The target is L-serine dehydratase from Thermotogae, an enzyme that converts serine to pyruvate and ammonia.

Target sequence: MLLDIIGPAIVGPSSSHTAGMARLGRAFRSLFSGVPNEVRFTLNSPLFATFRGHGTDRALIGGIMGIKEADPKLRESFRIAKEKGIYFTFEEEDMGDLHPNTVRINGSTGELFLSMTGASIGGGSIRITSINDFDTDVSGKYPSFVILNSDIPGALSQIVGEISSSDMNISNLFLSRVDPFRREALCVVELDNEPDESLLSAIKRLQVVKKVSYLERLDSSI

Starting binder, a 125-residue nanobody: QVQLVESGGGLVQPGGSLRLSCAASGFTFSDYVMNWVRQPPGKGLEWVSDIGAMDDYITYADSVEGRFTIIRDNDKKMVYLQMTSLKTEDTAVYYCARGPDSRKVKYGFFLEGYEGQGTQVTVSS

A model of the two together, with the target as the first chain:
Amino acid sequence: MLLDIIGPAIVGPSSSHTAGMARLGRAFRSLFSGVPNEVRFTLNSPLFATFRGHGTDRALIGGIMGIKEADPKLRESFRIAKEKGIYFTFEEEDMGDLHPNTVRINGSTGELFLSMTGASIGGGSIRITSINDFDTDVSGKYPSFVILNSDIPGALSQIVGEISSSDMNISNLFLSRVDPFRREALCVVELDNEPDESLLSAIKRLQVVKKVSYLERLDSSI
Amino acid sequence: QVQLVESGGGLVQPGGSLRLSCAASGFTFSDYVMNWVRQPPGKGLEWVSDIGAMDDYITYADSVEGRFTIIRDNDKKMVYLQMTSLKTEDTAVYYCARGPDSRKVKYGFFLEGYEGQGTQVTVSS
């Protein structure tokens, strides 16, 4: 049946949930290495019921375009996206036991595609739980490499070796697989400090690395 | 089959006015968001304006805000673009385009089937 909202606009979660949604958008932008021409936002049913009343929709597409949560331009995100020729949609899905504020972001430009699932978990914090069918757990609290690599002996040691050679400390490392027959793994490396461009390039050149993306620290007000 | 036919373009001097028309057929017009887009010479498509299925919202590109007015007539299955204070940079082929079906939970900005030939607007002294 049609869900009606009666009376004034619903007063929902604080601006910290809007901040989290902008951060999710910016995380997607980093993983996609740019701005997609088309993006589909699939919102968990509890979020979908309330998200329009607080600018969450503008925060999501604004984050995709790199607009930070404190930027007044965030309110103009629909107009800016339309002017840039970025197509976007919002849809509802019952995601069962996932966090109520979960969003799945599917973006594409031509044949280039990325799917990311994450949630705004309060206080401006986020959690990314899936990237292209790989389960993961990325908080956005650290500068991070997100690496798609061959799942073969020695692959991880080569990646860690490059990071060690740059005198960079690793805060956390997560490895995920979907299907052993695909021989692919997603490696998320959270770093204590922002890496320089030479480290990113060195990781890209490894034969075991199919793709690497850099995710900047997202929860810094600086 | 979805069909959109643009008309009303022409040659006009800077500061002049034109009204573009778009006749729609082959779908339930009153269910869809409608858009105007344009293609300036040698450039890609630029979005100009959209209008909700029941006039419930209207938005404009920053470059045309205050000069252009989008209007729809669901009974006649028409969408219009009233253009005033025209500038040389408004020179383009103008197309109407079907947007989202407002009955579905899905909304946002996407364009389906700008299948007409468009209508040429030329602003020149």
């Amino acid at each position: 049946m049609l869900l009606d909202i009666i009376g004034p606009a619903i007063v929902g979660p604080s601006s910290s949930h809007t901040a989290g949604m902008a951060r999710l958008g910016r995380a997607f932008r980093s993983l996609f290495s740019g701005v997609p021409n088309e993006v589909r936002f699939t919102l968990n049913s509890p979020l979908f019921a309330t998200f329009r009343g607080h600018g969450t929709d503008r925060a999501l597409i604004g984050g995709i375009m790199g607009i930070k949560e404190a930027d007044p331009k965030l309110r103009e995100s629909f107009r800016i996206a339309k002017e840039k020729g970025i197509y976007f949609t919002f849809e509802e899905e019952d995601m069962g036991d996932l966090h109520p504020n979960t969003v799945r972001i599917n973006g594409s430009t031509g044949e280039l595609f990325l799917s990311m699932t994450g949630a705004s978990i309060g206080g401006g914090s986020i959690r990314i739980t899936s990237i292209n069918d790989f389960d993961t757990d990325v908080s956005g609290k650290y500068p991070s490499f997100v690496i798609l690599n061959s799942d073969i002996p020695g692959a991880l040691s080569q990646i860690v070796g490059e990071i060690s050679s740059s005198d960079m400390n690793i805060s956390n490392l997560f490895l995920s697989r979907v299907d052993p027959f695909r021989r692919e793994a997603l490696c998320v490396v959270e770093l204590d400090n922002e890496p320089d461009e030479s480290l990113l390039s060195a990781i890209k050149r490894l034969q075991v690395v199919k793709k690497v993306s850099y995710l900047e620290r997202l929860d810094s007000s600086i | 089959q979805v069909q959109l036919v643009e008309s009303g373009g022409g040659l006009v001097q800077p500061g002049g006015s034109l009204r573009l028309s778009c006749a729609a057929s082959g779908f339930t017009f009153s269910d869809y968001v409608m858009n105007w887009v344009r293609q300036p010479p040698g450039k890609g498509l630029e979005w100009v304006s959209d209008i909700g299925a029941m006039d419930d919202y209207i938005t404009y590109a920053d470059s045309v805000e205050g000069r252009f007015t989008i209007i729809r007539d669901n009974d006649k299955k028409m969408v219009y673009l009233q253009m005033t204070s025209l500038k040389t940079e408004d020179t383009a082929v103008y197309y109407c385009a079907r947007g989202p079906d407002s009955r579905k939970v899905k909304y946002g900005f996407f364009l389906e089937g700008y299948e007409g030939q468009g209508t040429q607007v030329t602003v020149s002294s």

The site comprises a target strand from Tyr87 to Glu92, helical residues including Phe48, Asp57, Phe78, Lys82 and Glu83, and loop residues Phe51, Arg52 and Ile86. Numbering is sequential along each chain, not by an antibody scheme. All structures and binding outcomes here are computed predictions, not measurements.

## Design 1: Phe109Leu

Leucine replaces binder Phe109, which rests against target Lys82, Ile86, Tyr87 and Phe88 and shares a backbone hydrogen bond with Phe88. The prediction is a large loss in affinity relative to the parent, the best design so far. The variant cannot be placed reliably, suggesting that leucine does not reproduce the ring's broad contact.

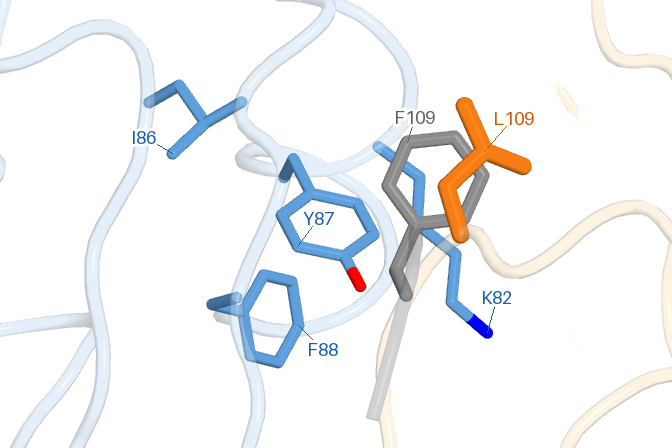
Phe109Leu beside target Lys82, Ile86, Tyr87 and Phe88, with the old side chain gray, the new one orange and target residues blue. Here and below, any dashes link polar atoms that lie close in one sampled model; the text follows the consensus of the predictions, so the two can differ.

## Design 2: Leu111Pro

Binder Leu111, which contacts target Tyr87, becomes proline. The variant is predicted to perform far worse than the parent. Its position is uncertain; proline may distort the backbone near binder Phe109.

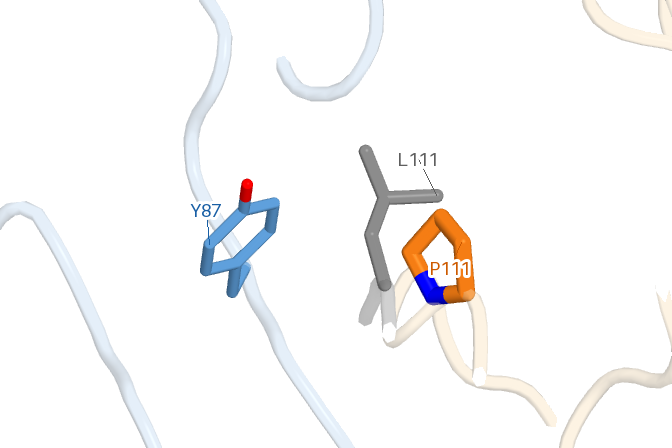
Leu111Pro beside target Tyr87.

## Design 3: Tyr107Met, Gly108Met, Phe109Met

Three binder residues become methionine. Tyr107 contacts target Phe48, Phe51, Arg52 and Phe90, hydrogen-bonds to Asp57 and pairs backbones with Phe90. Gly108 grazes target Phe88 and Thr89, while Phe109 covers the Lys82 patch.

The computed effect on binding is strongly negative. No dependable complex emerges. Losing two rings is a plausible cause, but the replacements are not separated here.

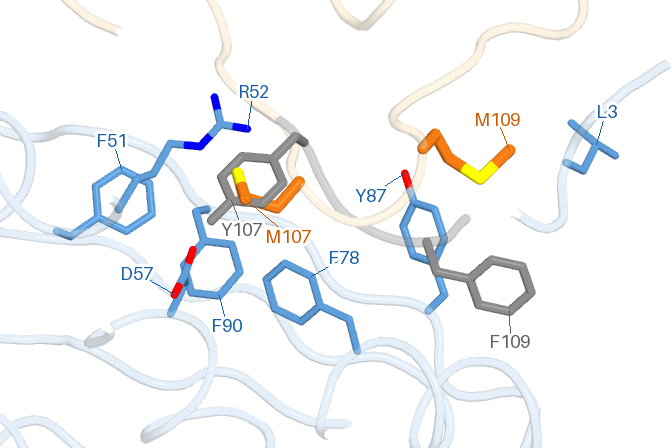
Tyr107Met and Phe109Met near target Phe51, Arg52, Asp57, Tyr87 and Phe90.

## Design 4: Thr59Val, Tyr107Trp, Leu111Asn

Valine replaces binder Thr59, a hydrogen-bond partner of target Lys82. Tryptophan replaces Tyr107 beside target Asp57, and asparagine replaces Leu111 against target Tyr87. Predicted affinity falls far below the parent's. The binding geometry is unresolved, so lost hydrogen bonds, added bulk and reduced nonpolar contact all remain possible causes.

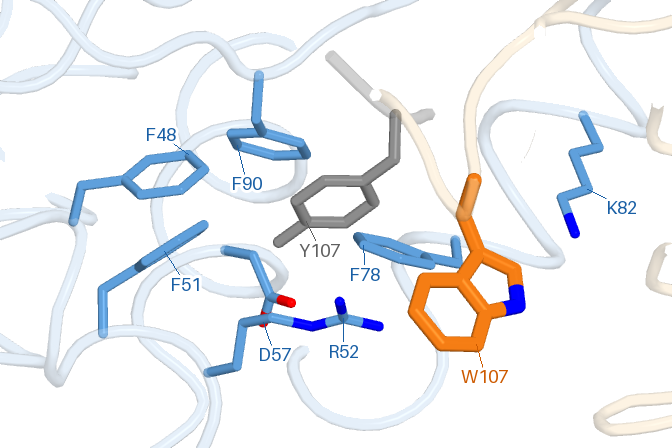
Tyr107Trp laid onto the parent's pose, near target Phe48, Phe51, Arg52, Asp57 and Phe90.

## Design 5: Asp50Glu

Binder Asp50, which forms a salt bridge with target Lys82, becomes glutamate. Against the target, this variant is expected to fare worse than the parent. It has no reliable placement. Since the charge is unchanged, the extra length may suit the bridge poorly.

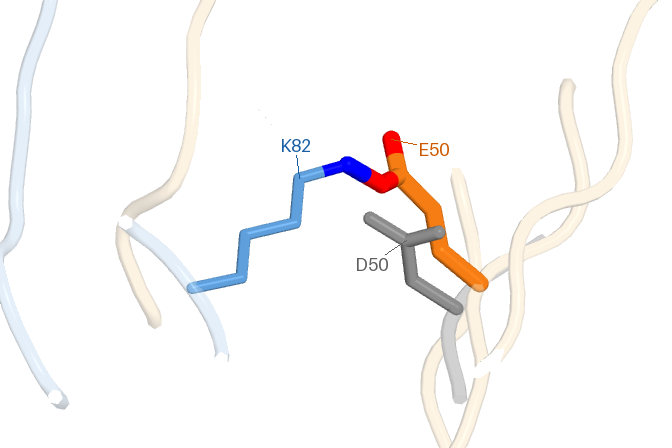
Asp50Glu beside target Lys82.

## Design 6: Gly52Glu

Glutamate replaces binder Gly52, which has no consistent target contact. The predicted effect on binding is positive, and this design becomes the parent.

Binder Glu52 only brushes target Arg52, and the hydrogen bond from binder Tyr107 to target Asp57 disappears. Attraction between opposite charges may help, although the contacts do not clearly explain the gain.

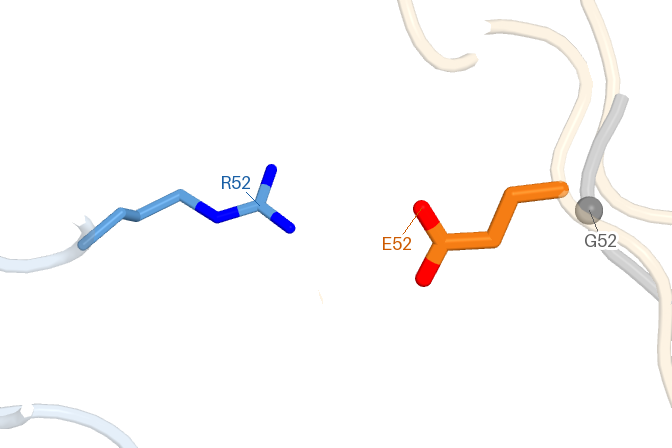
Gly52Glu beside target Arg52.

## Design 7: Asp50Glu, Tyr107Phe, Phe109Gly

These replacements lengthen the binder's acid at target Lys82, remove the hydroxyl from Tyr107 near target Arg52, and delete the ring lying against target Ile86 to Phe88. The result is a large predicted loss in affinity. The complex is poorly defined. Asp50Glu and another change at 109 are each unfavorable alone, so the hydroxyl's contribution cannot be judged.

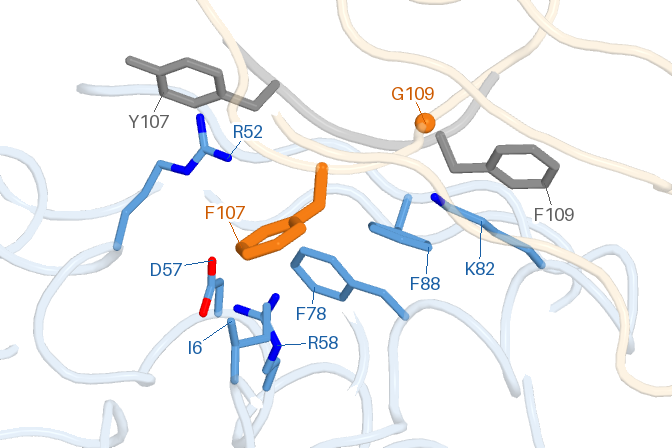
Tyr107Phe and Phe109Gly laid onto the parent's pose, near target Arg52, Asp57, Phe78, Lys82 and Phe88.

## Design 8: Val105Arg

Binder Val105, which lies against target Phe48, becomes arginine. The variant outperforms the parent in the prediction and is carried forward, with Glu52 retained.

Arg105 keeps the Phe48 contact and adds a salt bridge to target Glu92, while binder Tyr107 regains its bond to target Asp57. Arginine probably suits this spot because its stem supplies nonpolar contact and its charged tip reaches the acid.

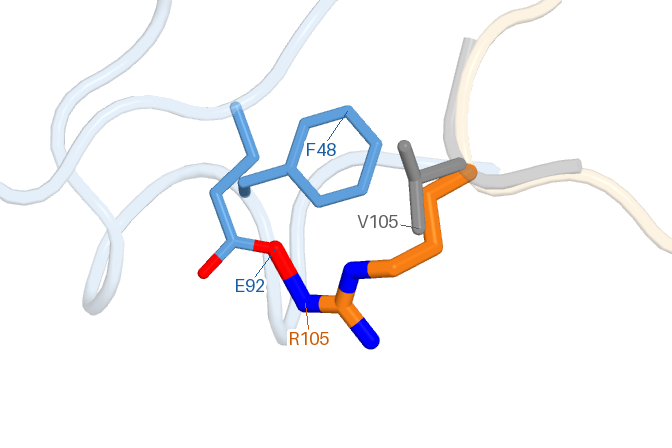
Val105Arg beside target Phe48 and Glu92.

## Design 9: Phe110Thr

Threonine replaces binder Phe110, which rests on target Thr89. The modelled effect on binding is negative, and the parent stays. Thr110 makes only glancing contact with target Tyr87 and Thr89, and binder Lys106 loses its own Thr89 contact. The smaller side chain apparently leaves the strand less well covered.

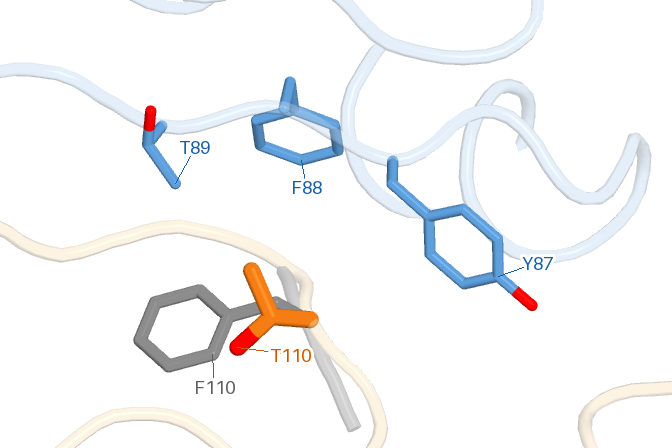
Phe110Thr beside target Tyr87, Phe88 and Thr89.

## Design 10: Tyr107Gly

Glycine replaces binder Tyr107, which in this parent contacts target Phe51, Arg52, Phe78 and Phe90 and hydrogen-bonds to Asp57 and the Phe90 backbone. Computed affinity drops sharply. No trustworthy arrangement remains, probably because glycine vacates the aromatic pocket and loosens the loop.

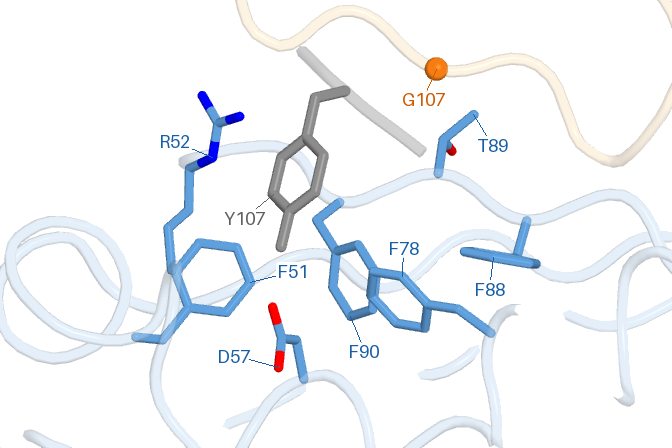
Tyr107Gly laid onto the parent's pose, near target Phe51, Arg52, Asp57, Phe78 and Phe90.

## Design 11: Tyr107Leu

The same tyrosine, with the same contacts, becomes leucine. This variant is predicted to perform worse than the parent, by less than glycine does. Leu107 keeps the target Arg52 contact and the Phe90 backbone bond but loses the aromatic packing and the Asp57 bond. Nonpolar bulk thus seems to replace only part of tyrosine's role.

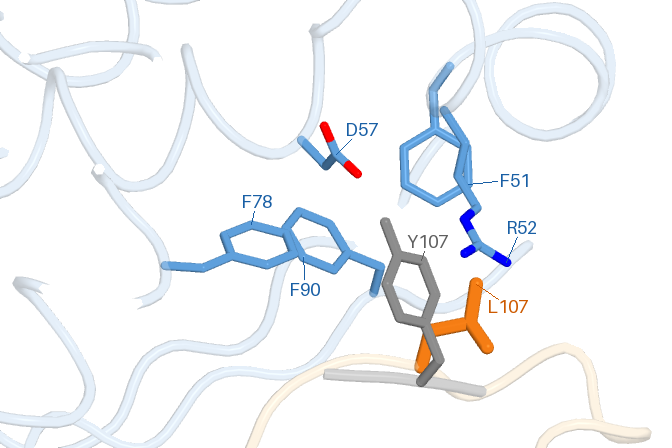
Tyr107Leu among target Phe51, Arg52, Asp57, Phe78 and Phe90.

## Design 12: Phe109Ile

Isoleucine replaces binder Phe109 against target Lys82 and Ile86 to Phe88. The expected effect on binding is strongly negative. The binder's placement is uncertain, as with leucine, implying that hydrophobicity alone is insufficient here.

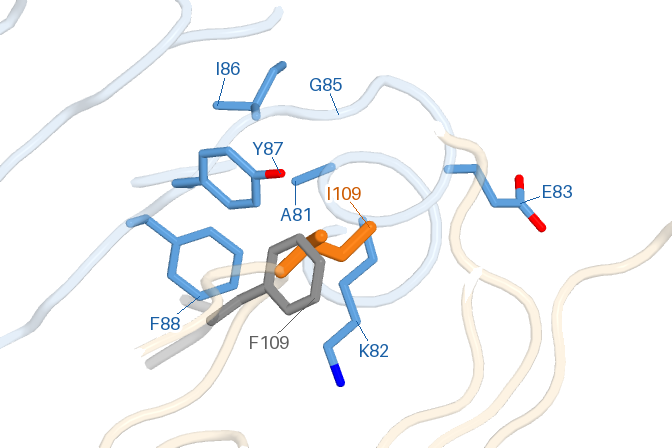
Phe109Ile laid onto the parent's pose, near target Lys82, Ile86, Tyr87 and Phe88.

## Design 13: Met54Ile, Arg103Ser, Phe110Thr

Binder Met54 and Arg103, neither in regular contact with the target, become isoleucine and serine, while Phe110, on target Thr89, becomes threonine. The prediction is a gain in affinity, and all three replacements pass into the new parent.

Ile54 and Ser103 make no lasting contact, and Thr110 skims target Tyr87 and Thr89. Binder Glu52 gains a salt bridge to target Arg52, whereas binder Lys106 loses its contact with target Thr89 and a salt bridge to Glu91. Because Phe110Thr alone is unfavorable, one or both companions probably compensate, perhaps by shifting the loops.

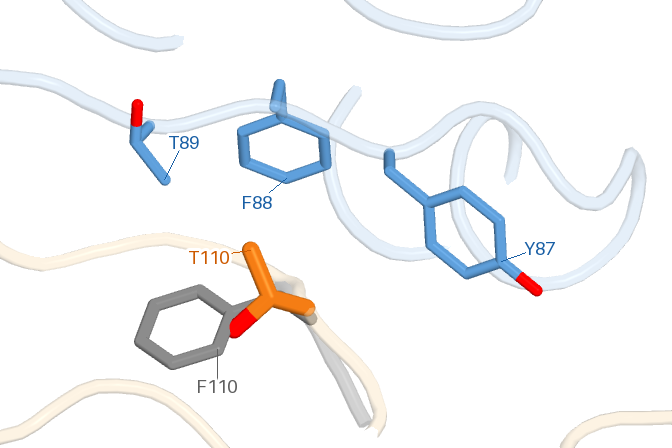
Phe110Thr, one of the three replacements, beside target Tyr87, Phe88 and Thr89.

## Design 14: Phe109Met

Binder Phe109, still against target Lys82 and Ile86 to Phe88, becomes methionine. The modelled variant performs far worse than the parent. Its binding mode is unresolved, suggesting that even a flexible chain cannot stand in for the flat ring.

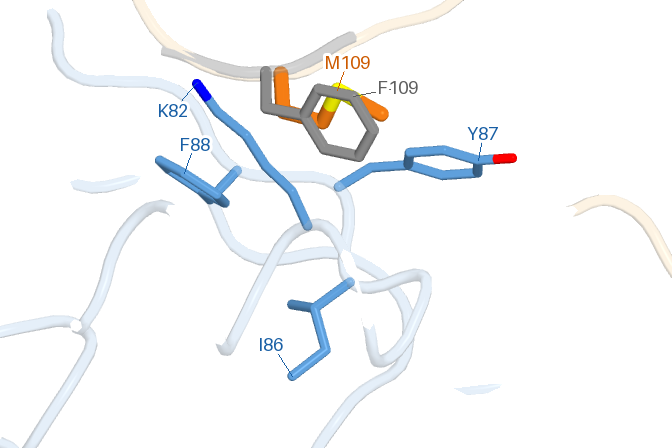
Phe109Met beside target Lys82, Ile86, Tyr87 and Phe88.

## Final design and target preferences

Design 13 is the best overall, carrying Gly52Glu, Met54Ile, Arg103Ser, Val105Arg and Phe110Thr. It is predicted to bind far better than the start, through a confidently modelled interface.

Final sequence: QVQLVESGGGLVQPGGSLRLSCAASGFTFSDYVMNWVRQPPGKGLEWVSDIEAIDDYITYADSVEGRFTIIRDNDKKMVYLQMTSLKTEDTAVYYCARGPDSSKRKYGFTLEGYEGQGTQVTVSS

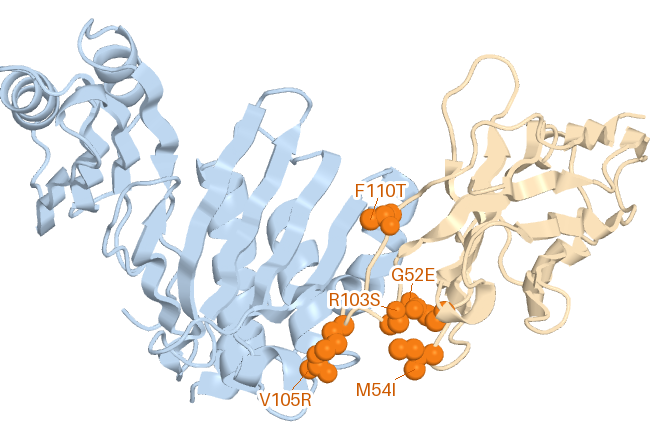
The final complex, with the target pale blue, the binder pale orange and side chains that differ from the start as orange spheres.

The predictions favor a binder loop that pairs its backbone with target Phe88 and Phe90 and presents two rings: Tyr107, reaching target Asp57 among aromatic neighbors, and Phe109, covering target Lys82 and Ile86 to Phe88. Around these they favor complementary charges, with binder Asp50 facing target Lys82, binder Glu52 facing target Arg52, and binder Arg105 facing target Glu92. Binder Leu111 remains against target Tyr87.

They disfavor aliphatic side chains at binder position 109, glycine or leucine at 107, proline at 111 and a longer acid at 50. Threonine at 110 is favored only in the company of Ile54 and Ser103.